# Nanobody variants against an LTD domain-containing protein

The target is an LTD domain-containing protein from Paracoccaceae, or possibly one domain of it: MATTAYSLVEDWIAQNRYTASGDTDIILSNTGARIVTWSLTDTNAKPQITVKQGHPVLPFQSRAMRLKDGERIWLAGENATASLGV

The starting binder is a nanobody (VHH): QVQLVESGGGVVQPGRSLRLSCAASGFTDDFIIMGWYRQAPGKQRELVASIISDGGETNYADSVKGRFTISRDNSKNTMYLQMNSLKPEDTAVYYCARMGIDSDSYEWVSAYWGQGTQVTVSS

Predicted structure:
């Protein structure tokens, strides 16, 4: 299992986007005291919602989820940190 | 002027009980999650227990299930953590945290943290 660390910002940016290759189980972990938000898209276009309207991962919590082939998960949060285990 | 104030920490022998309190004031969020976190020396801060507003769903770390109970008294805007059967492994600074949604924009706001209260379990 590979784990990638992210230093997040208050914007949906490509540097903080992961694209699933095949149906993929992931573990998204909020590694800090700030709220992490995430959003899913089917393309490389930014989510249409604000970063603060994304789904939350609360401080120091982890969340397991399954991404479909080609889904993008975008991560955001002002001065937040996260890790993604694939 | 938002504020979270923890109390109830102390030094106790293994097997004893403590009750932590977190008094909240100045918050106007429509939907909130409140929780108790703890941080032992050299460890990452971890969620111990959480409760959703309006007497909603509770959640517990596996290490405390059956021993700790989170509750709140809406009339006093106070959250509690009843800690029974305390073990040395429960020694940590305990933090109250509140996460909410801005009522006008439906945006998650920054988490608010209390100052922490020390719990020490030792013989």
């Amino acid at each position: 299992m590979a784990t990638t660390a992210y230093s997040l910002v208050e914007d949906w940016i490509a540097q903080n986007r992961y694209t699933a290759s095949g149906d993929t189980d992931i573990i998204l972990s909020n590694t800090g005291a700030r709220i992490v938000t995430w959003s899913l898209t089917d393309t490389n276009a930014k989510p249409q919602i604000t970063v603060k309207q994304g789904h939350p991962v609360l401080p120091f919590q982890s969340r397991a989820m399954r991404l479909k082939d080609g889904e993008r998960i975008w991560l955001a949060g002002e001065n937040a940190t996260a890790s993604l285990g694939v | 002027q938002v504020q979270l104030v923890e109390s109830g920490g102390g030094v106790v022998q293994p097997g004893r009980s403590l009750r932590l309190s977190c008094a909240a004031s100045g918050f106007t969020d429509d939907f909130i999650i409140m929780g108790w976190y703890r941080q032992a020396p050299g460890k990452q801060r971890e969620l111990v227990a959480s409760i959703i507003s309006d007497g909603g769903e509770t959640n517990y770390a596996d290490s405390v299930k059956g021993r700790f109970t989170i509750s709140r008294d809406n009339s006093k805007n106070t959250m509690y953590l009843q800690m029974n059967s305390l073990k040395p492994e429960d020694t940590a600074v305990y933090y109250c945290a509140r996460m909410g949604i801005d009522s006008d924009s439906y945006e998650w706001v920054s988490a608010y943290w209390g100052q922490g209260t020390q719990v020490t379990v030792s013989s």

Residues are numbered sequentially along each chain, without an antibody numbering scheme. The site runs from target A33 and I35, in a loop, across P56, L58, P59, F60 and Q61, and is largely nonpolar. Beside it lies a polar edge formed by T50 and the helical residues K52 and Q53.

The nanobody's framework gathers Y37, Q44, R45 and W113 around target F60 and sets L47 against target Q61. CDR1 contributes I33, while CDR3 reaches from the nonpolar patch to the polar edge through M99, S105, E107 and W108. All structures and binding effects here are computed rather than measured, with a model's score for the interface deciding each comparison. Each trial mutates the parent, meaning the best design so far.

1. I33R puts arginine in CDR1, where the isoleucine rests against target L58. Predicted affinity falls sharply, and the starting design remains the parent. The variant has no reliable bound pose, probably because a long, charged side chain is a poor partner for a leucine.

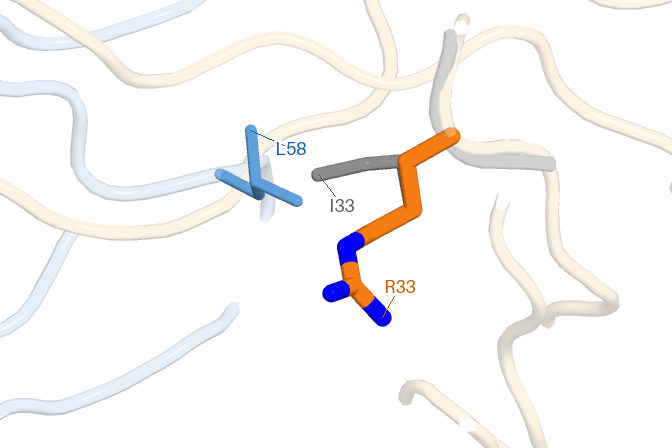
Binder mutation I33R is overlaid on the parent's pose, with the old side chain in gray, the new one in orange and target L58 in blue. Throughout, dashed lines are the polar contacts of just the one model drawn; a bond that most other predictions lack is treated as absent in the text.

2. S110G removes the side chain of a CDR3 serine that has no consistent contact with the target. Predicted affinity rises, and this variant becomes the parent. The glycine only grazes target I35, so the benefit may come from backbone freedom that lets the loop settle more comfortably.

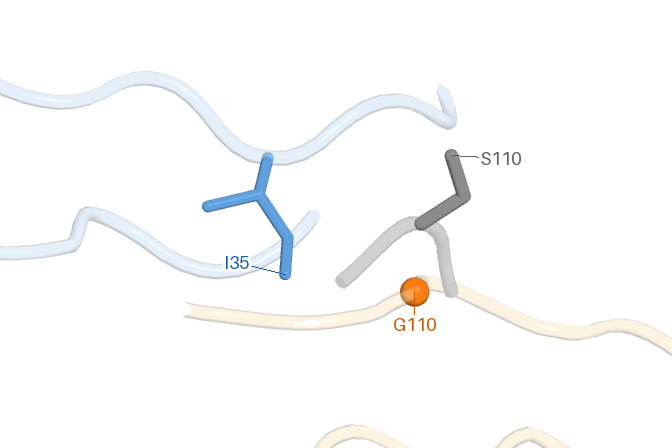
Binder mutation S110G is shown with target I35.

3. W108L shrinks a CDR3 tryptophan that lies on target I35 and P56 and shares a backbone-to-backbone hydrogen bond with target K52. The score is essentially unchanged, and the parent keeps W108. Leucine preserves the hydrogen bond and leans on target K52 and P56. Binder M99 now reaches target P56 and binder A111 meets target I35, which may compensate for the missing ring.

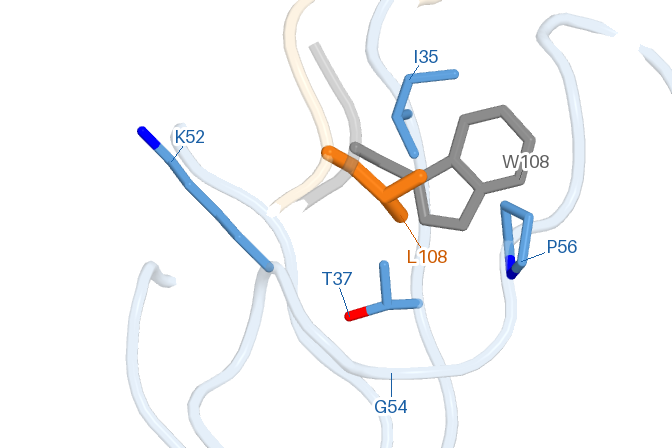
Binder mutation W108L is shown among target I35, T37, K52, G54 and P56.

4. S105K and E107T change CDR3 at the polar edge. The backbone of S105 hydrogen-bonds to target Q53, while E107 hydrogen-bonds to target T50 and lies along K52 and Q53. By the score the pair is far inferior, and it is dropped. No dependable pose emerges. Removing an acid and adding a base near target K52 could be unfavorable, though the two effects cannot be separated.

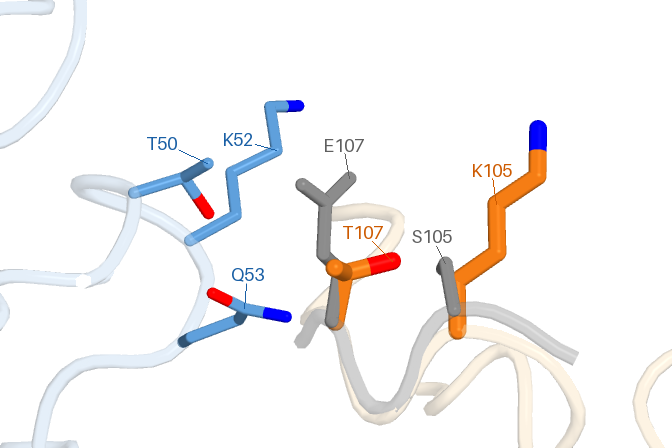
Binder mutations S105K and E107T appear with target T50, K52 and Q53.

5. E107G removes the glutamate that engages target T50, K52 and Q53, and G110H replaces the glycine skimming target I35. Predicted affinity falls, so neither is kept. G107 loses the hydrogen bond and only brushes K52 and Q53, while H110 rests on target R34 and hydrogen-bonds to it. The new interaction apparently cannot repay the loss of the glutamate, the glycine or both.

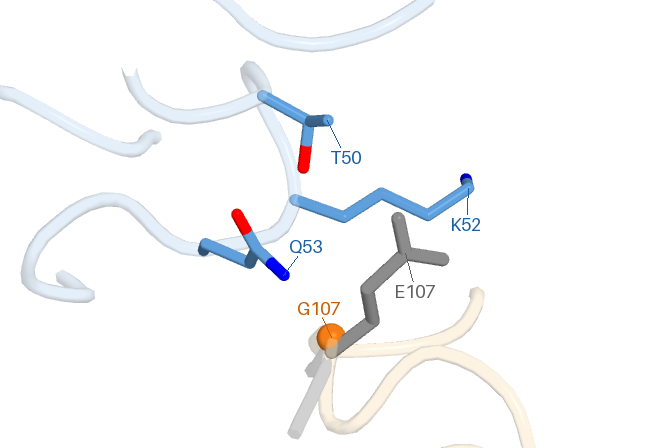
Binder mutation E107G is drawn beside target T50, K52 and Q53.

6. A111W enlarges a CDR3 alanine that lightly touches target A33, I35 and P59. There is a large fall in predicted affinity, and the alanine stays. The variant cannot be placed with confidence. With the target already so close to the methyl group, there is probably no room for an indole.

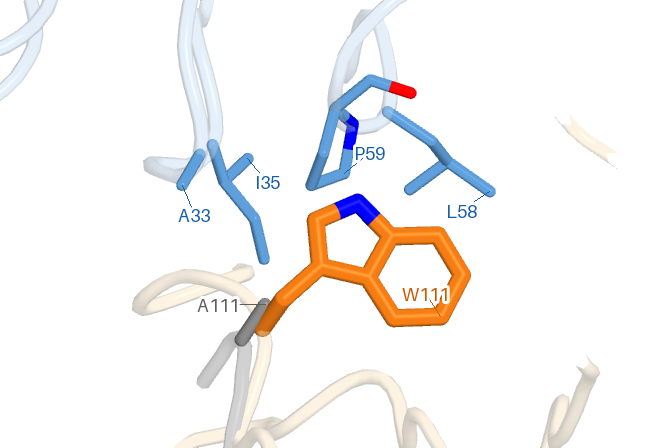
Binder mutation A111W is overlaid on the parent's pose with target A33, I35, L58 and P59.

7. S105A alters the serine whose backbone bonds to target Q53, and W108L again replaces the tryptophan over target I35 and P56. This combination is far inferior by the score and is discarded. Its pose is uncertain. Since W108L alone is neutral in the same parent, S105A is implicated, at least alongside leucine. Alanine can make the same backbone bond, so the serine hydroxyl may help shape the loop.

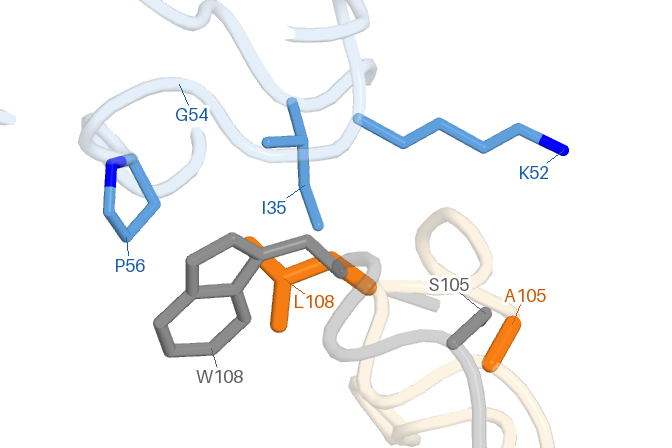
Binder mutations S105A and W108L are shown with target I35, K52, G54 and P56.

8. E107D shortens the acid that reaches target T50, while W108E puts another acid in place of the ring on target I35 and P56. Predicted affinity falls steeply, leaving the parent in place. No convincing complex forms in the model. Aspartate may be too short for the hydrogen bond, and a carboxylate would be costly to bury on nonpolar surface, but neither mutation is isolated.

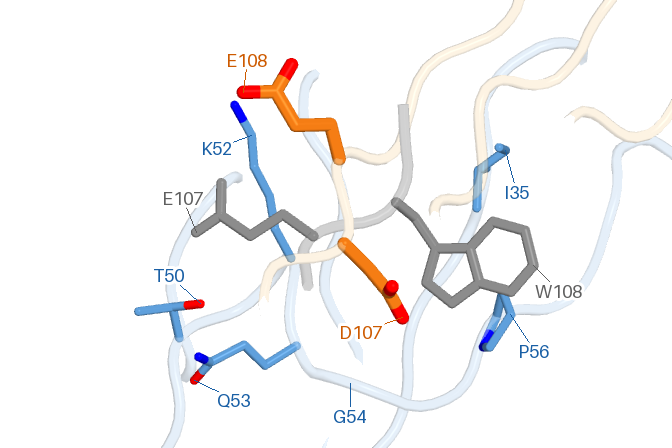
Binder mutations E107D and W108E appear with target I35, T50, K52, Q53, G54 and P56.

9. W108V substitutes a small, branched side chain for the tryptophan covering target I35 and P56. The score puts it far below the parent, which is retained. There is no trustworthy pose to inspect. Given that leucine is tolerated, valine may lack the reach, or its branching next to the backbone may disturb the hydrogen bond with target K52.

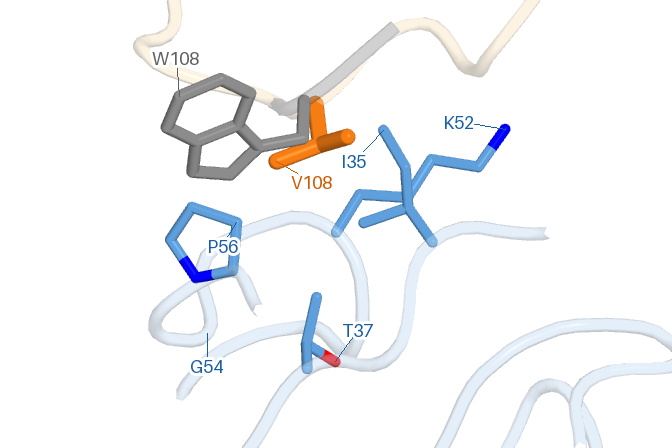
Binder mutation W108V is drawn among target I35, T37, K52, G54 and P56.

10. I32Y changes a CDR1 residue with no persistent target contact, and Y106T changes a CDR3 residue that just brushes target K52 and Q53. The pair is superior by the score, and both are carried forward. Y32 still makes no lasting contact and T106 touches as lightly as before, but binder M99 gains packing against target P59. An indirect adjustment of the loops seems likely, and either mutation could be responsible.

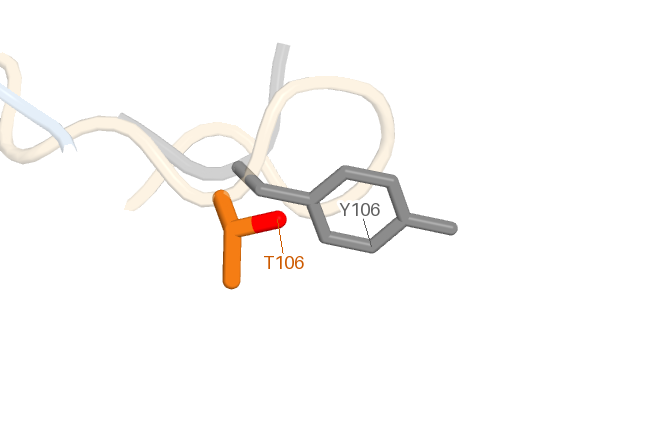
Binder mutation Y106T is shown, with no target residue near enough to draw.

11. W108M replaces the tryptophan, which in this parent covers target L58 as well as I35 and P56. Predicted affinity falls a long way, and W108 is kept. Methionine holds on to I35, P56 and the backbone bond with target K52, but misses L58. Binder M99 also loses target P59, and binder S105 loses its bond to target Q53. A slender, flexible chain may brace the loop less well than tryptophan or, in the earlier parent, leucine.

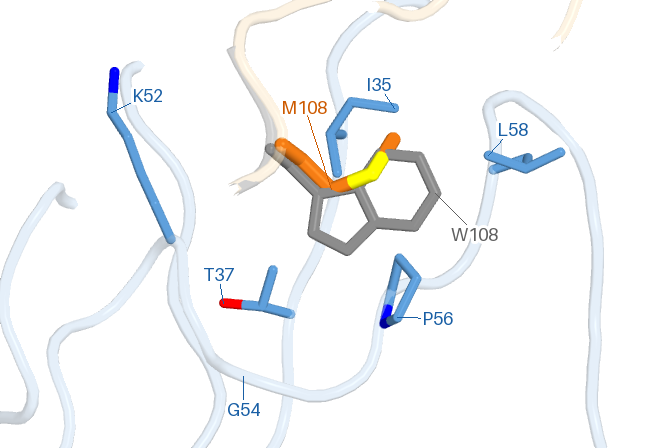
Binder mutation W108M appears among target I35, T37, K52, G54, P56 and L58.

12. E107H exchanges the glutamate bonded to target T50, and lying along K52 and Q53, for histidine. The variant is far inferior by the score and is set aside. Histidine still lies against K52 and Q53, but the T50 bond disappears, as do the contacts of binder S105 with target Q53 and binder M99 with target P59. Packing alone seems insufficient here.

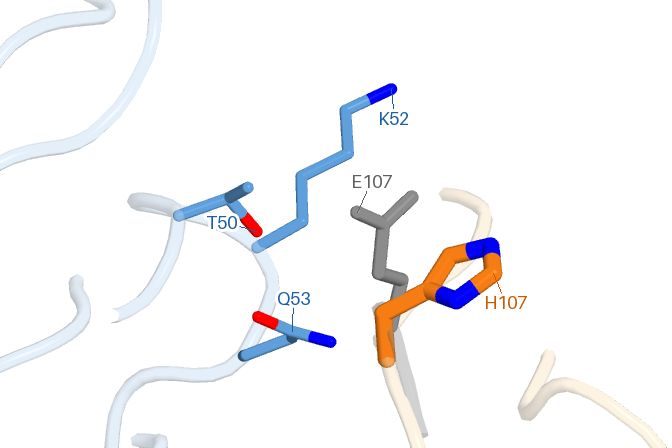
Binder mutation E107H is shown beside target T50, K52 and Q53.

13. E107R reverses the charge of that same glutamate beside target T50, K52 and Q53. Predicted affinity falls heavily, so E107 stays. Arginine retains only the packing on Q53, and binder S105 again loses its hydrogen bond. Together with the histidine result, this suggests that the site favors a carboxylate, which can accept a bond from T50 and complement the positive charge of K52.

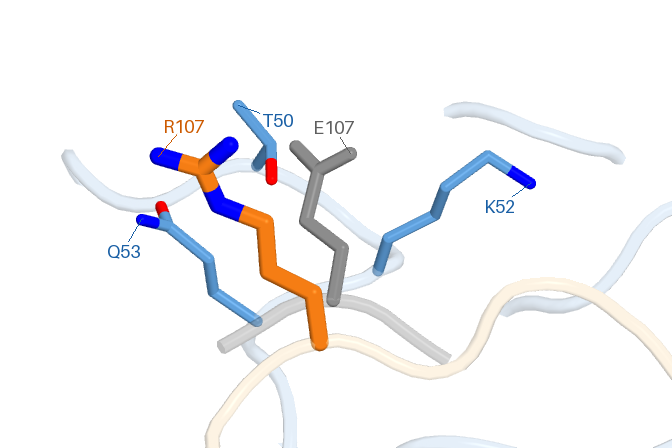
Binder mutation E107R is drawn with target T50, K52 and Q53.

14. G110S restores the starting serine in place of the glycine grazing target I35. By the score the reversion is far inferior, and glycine is retained. Serine again finds no stable contact. The direction agrees with trial 2, but such a faint contact hardly explains so large an effect, which points toward loop conformation.

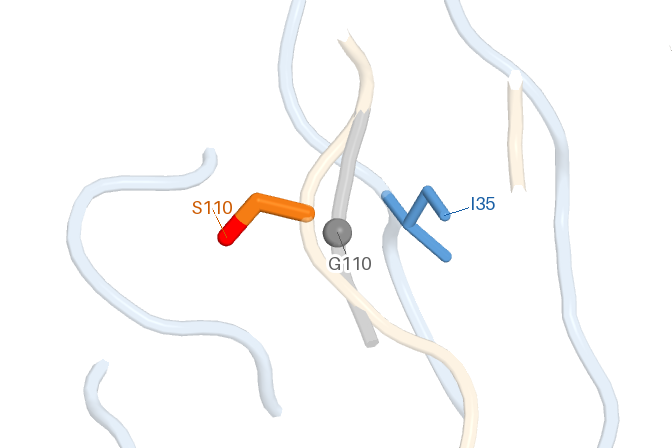
Binder mutation G110S appears next to target I35.

15. V109L lengthens a CDR3 side chain that has no regular contact with the target. Predicted affinity rises, making this variant the parent. Leucine does not engage the target either, so the contacts leave the gain unexplained. Sitting between binder W108 and G110, it may help support the loop's bound shape.

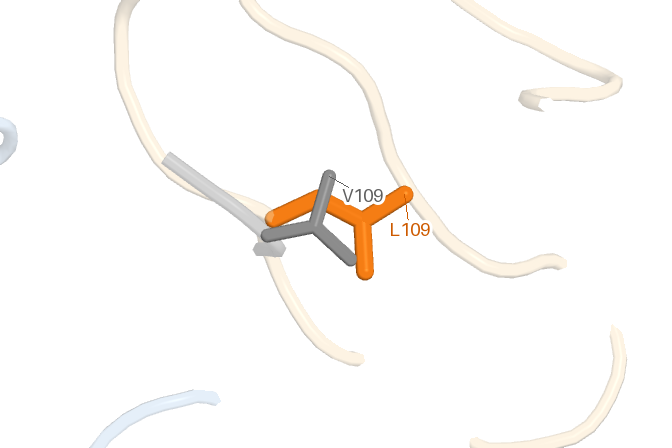
Binder mutation V109L is shown, with no target residue within drawing distance.

16. M99W puts a bulky ring in place of the CDR3 methionine nestled against target I35, L58 and P59. The result is a steep fall in predicted affinity, and the methionine remains. The variant adopts no well-defined pose. Methionine can probably bend to fit a space that the broad, rigid indole cannot.

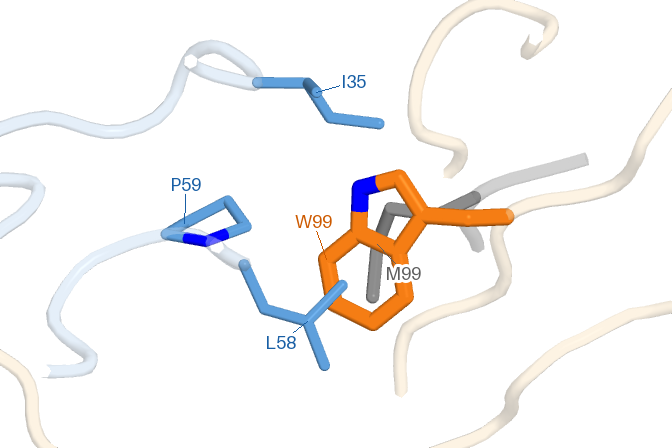
Binder mutation M99W is drawn among target I35, L58 and P59.

17. G55N adds a polar side chain at a CDR2 position with no sustained target contact. Predicted affinity holds about level, and the parent is unchanged. Asparagine gains no contact, consistent with a position outside the interface that can accommodate it.

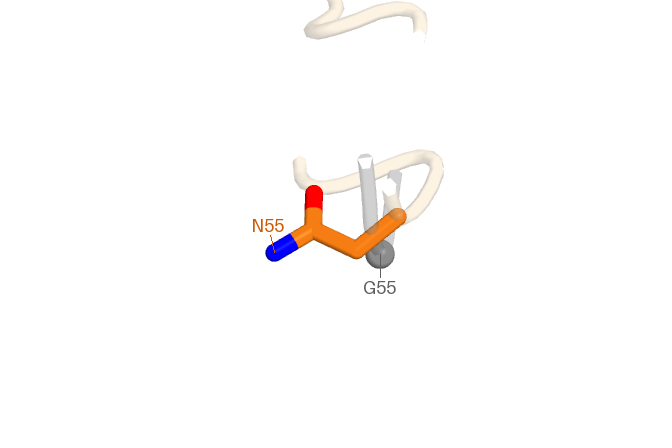
Binder mutation G55N appears with no target residue close enough to show.

The best design overall comes from trial 15 and carries I32Y, Y106T, V109L and S110G: QVQLVESGGGVVQPGRSLRLSCAASGFTDDFYIMGWYRQAPGKQRELVASIISDGGETNYADSVKGRFTISRDNSKNTMYLQMNSLKPEDTAVYYCARMGIDSDSTEWLGAYWGQGTQVTVSS

Its predicted affinity is far above that of the start, and its interface is modelled with confidence. The main contact residues are the same, although binder M99 now also reaches target P59, and binder W108 reaches target L58.

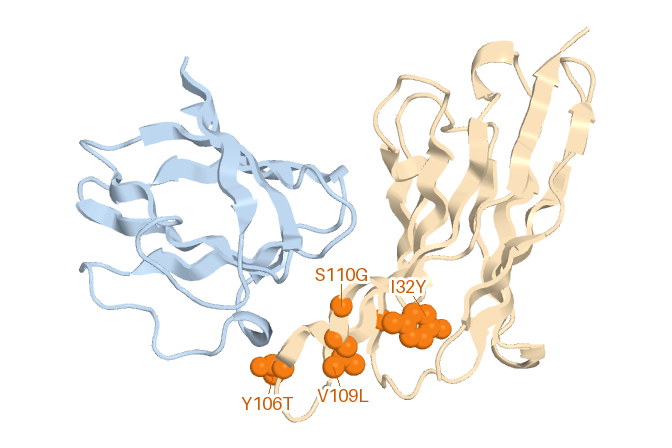
The final complex has the target in pale blue and the binder in pale orange, with side chains that differ from the start as orange spheres.

Against this target, the predictions favor a binder that covers the nonpolar patch with well-fitted hydrophobic side chains: isoleucine at 33 on target L58, methionine at 99 across target I35, L58 and P59, and tryptophan at 108 over target I35, P56 and L58. Leucine is a tolerable substitute at 108 in one background. Binder Y37 and W113 lie against target P59 and F60 and hydrogen-bond to the target backbone, although no trial tests these or the other framework contacts. At the polar edge, the preference is for glutamate at 107, bonded to target T50 beside K52, and probably serine at 105.

The predictions disfavor arginine at binder position 33, tryptophan at 99 or 111, histidine or arginine at 107, valine or methionine at 108, and serine at 110. They favor keeping the main contact residues and adjusting their neighbors, with glycine at 110, leucine at 109, and tyrosine at 32 together with threonine at 106.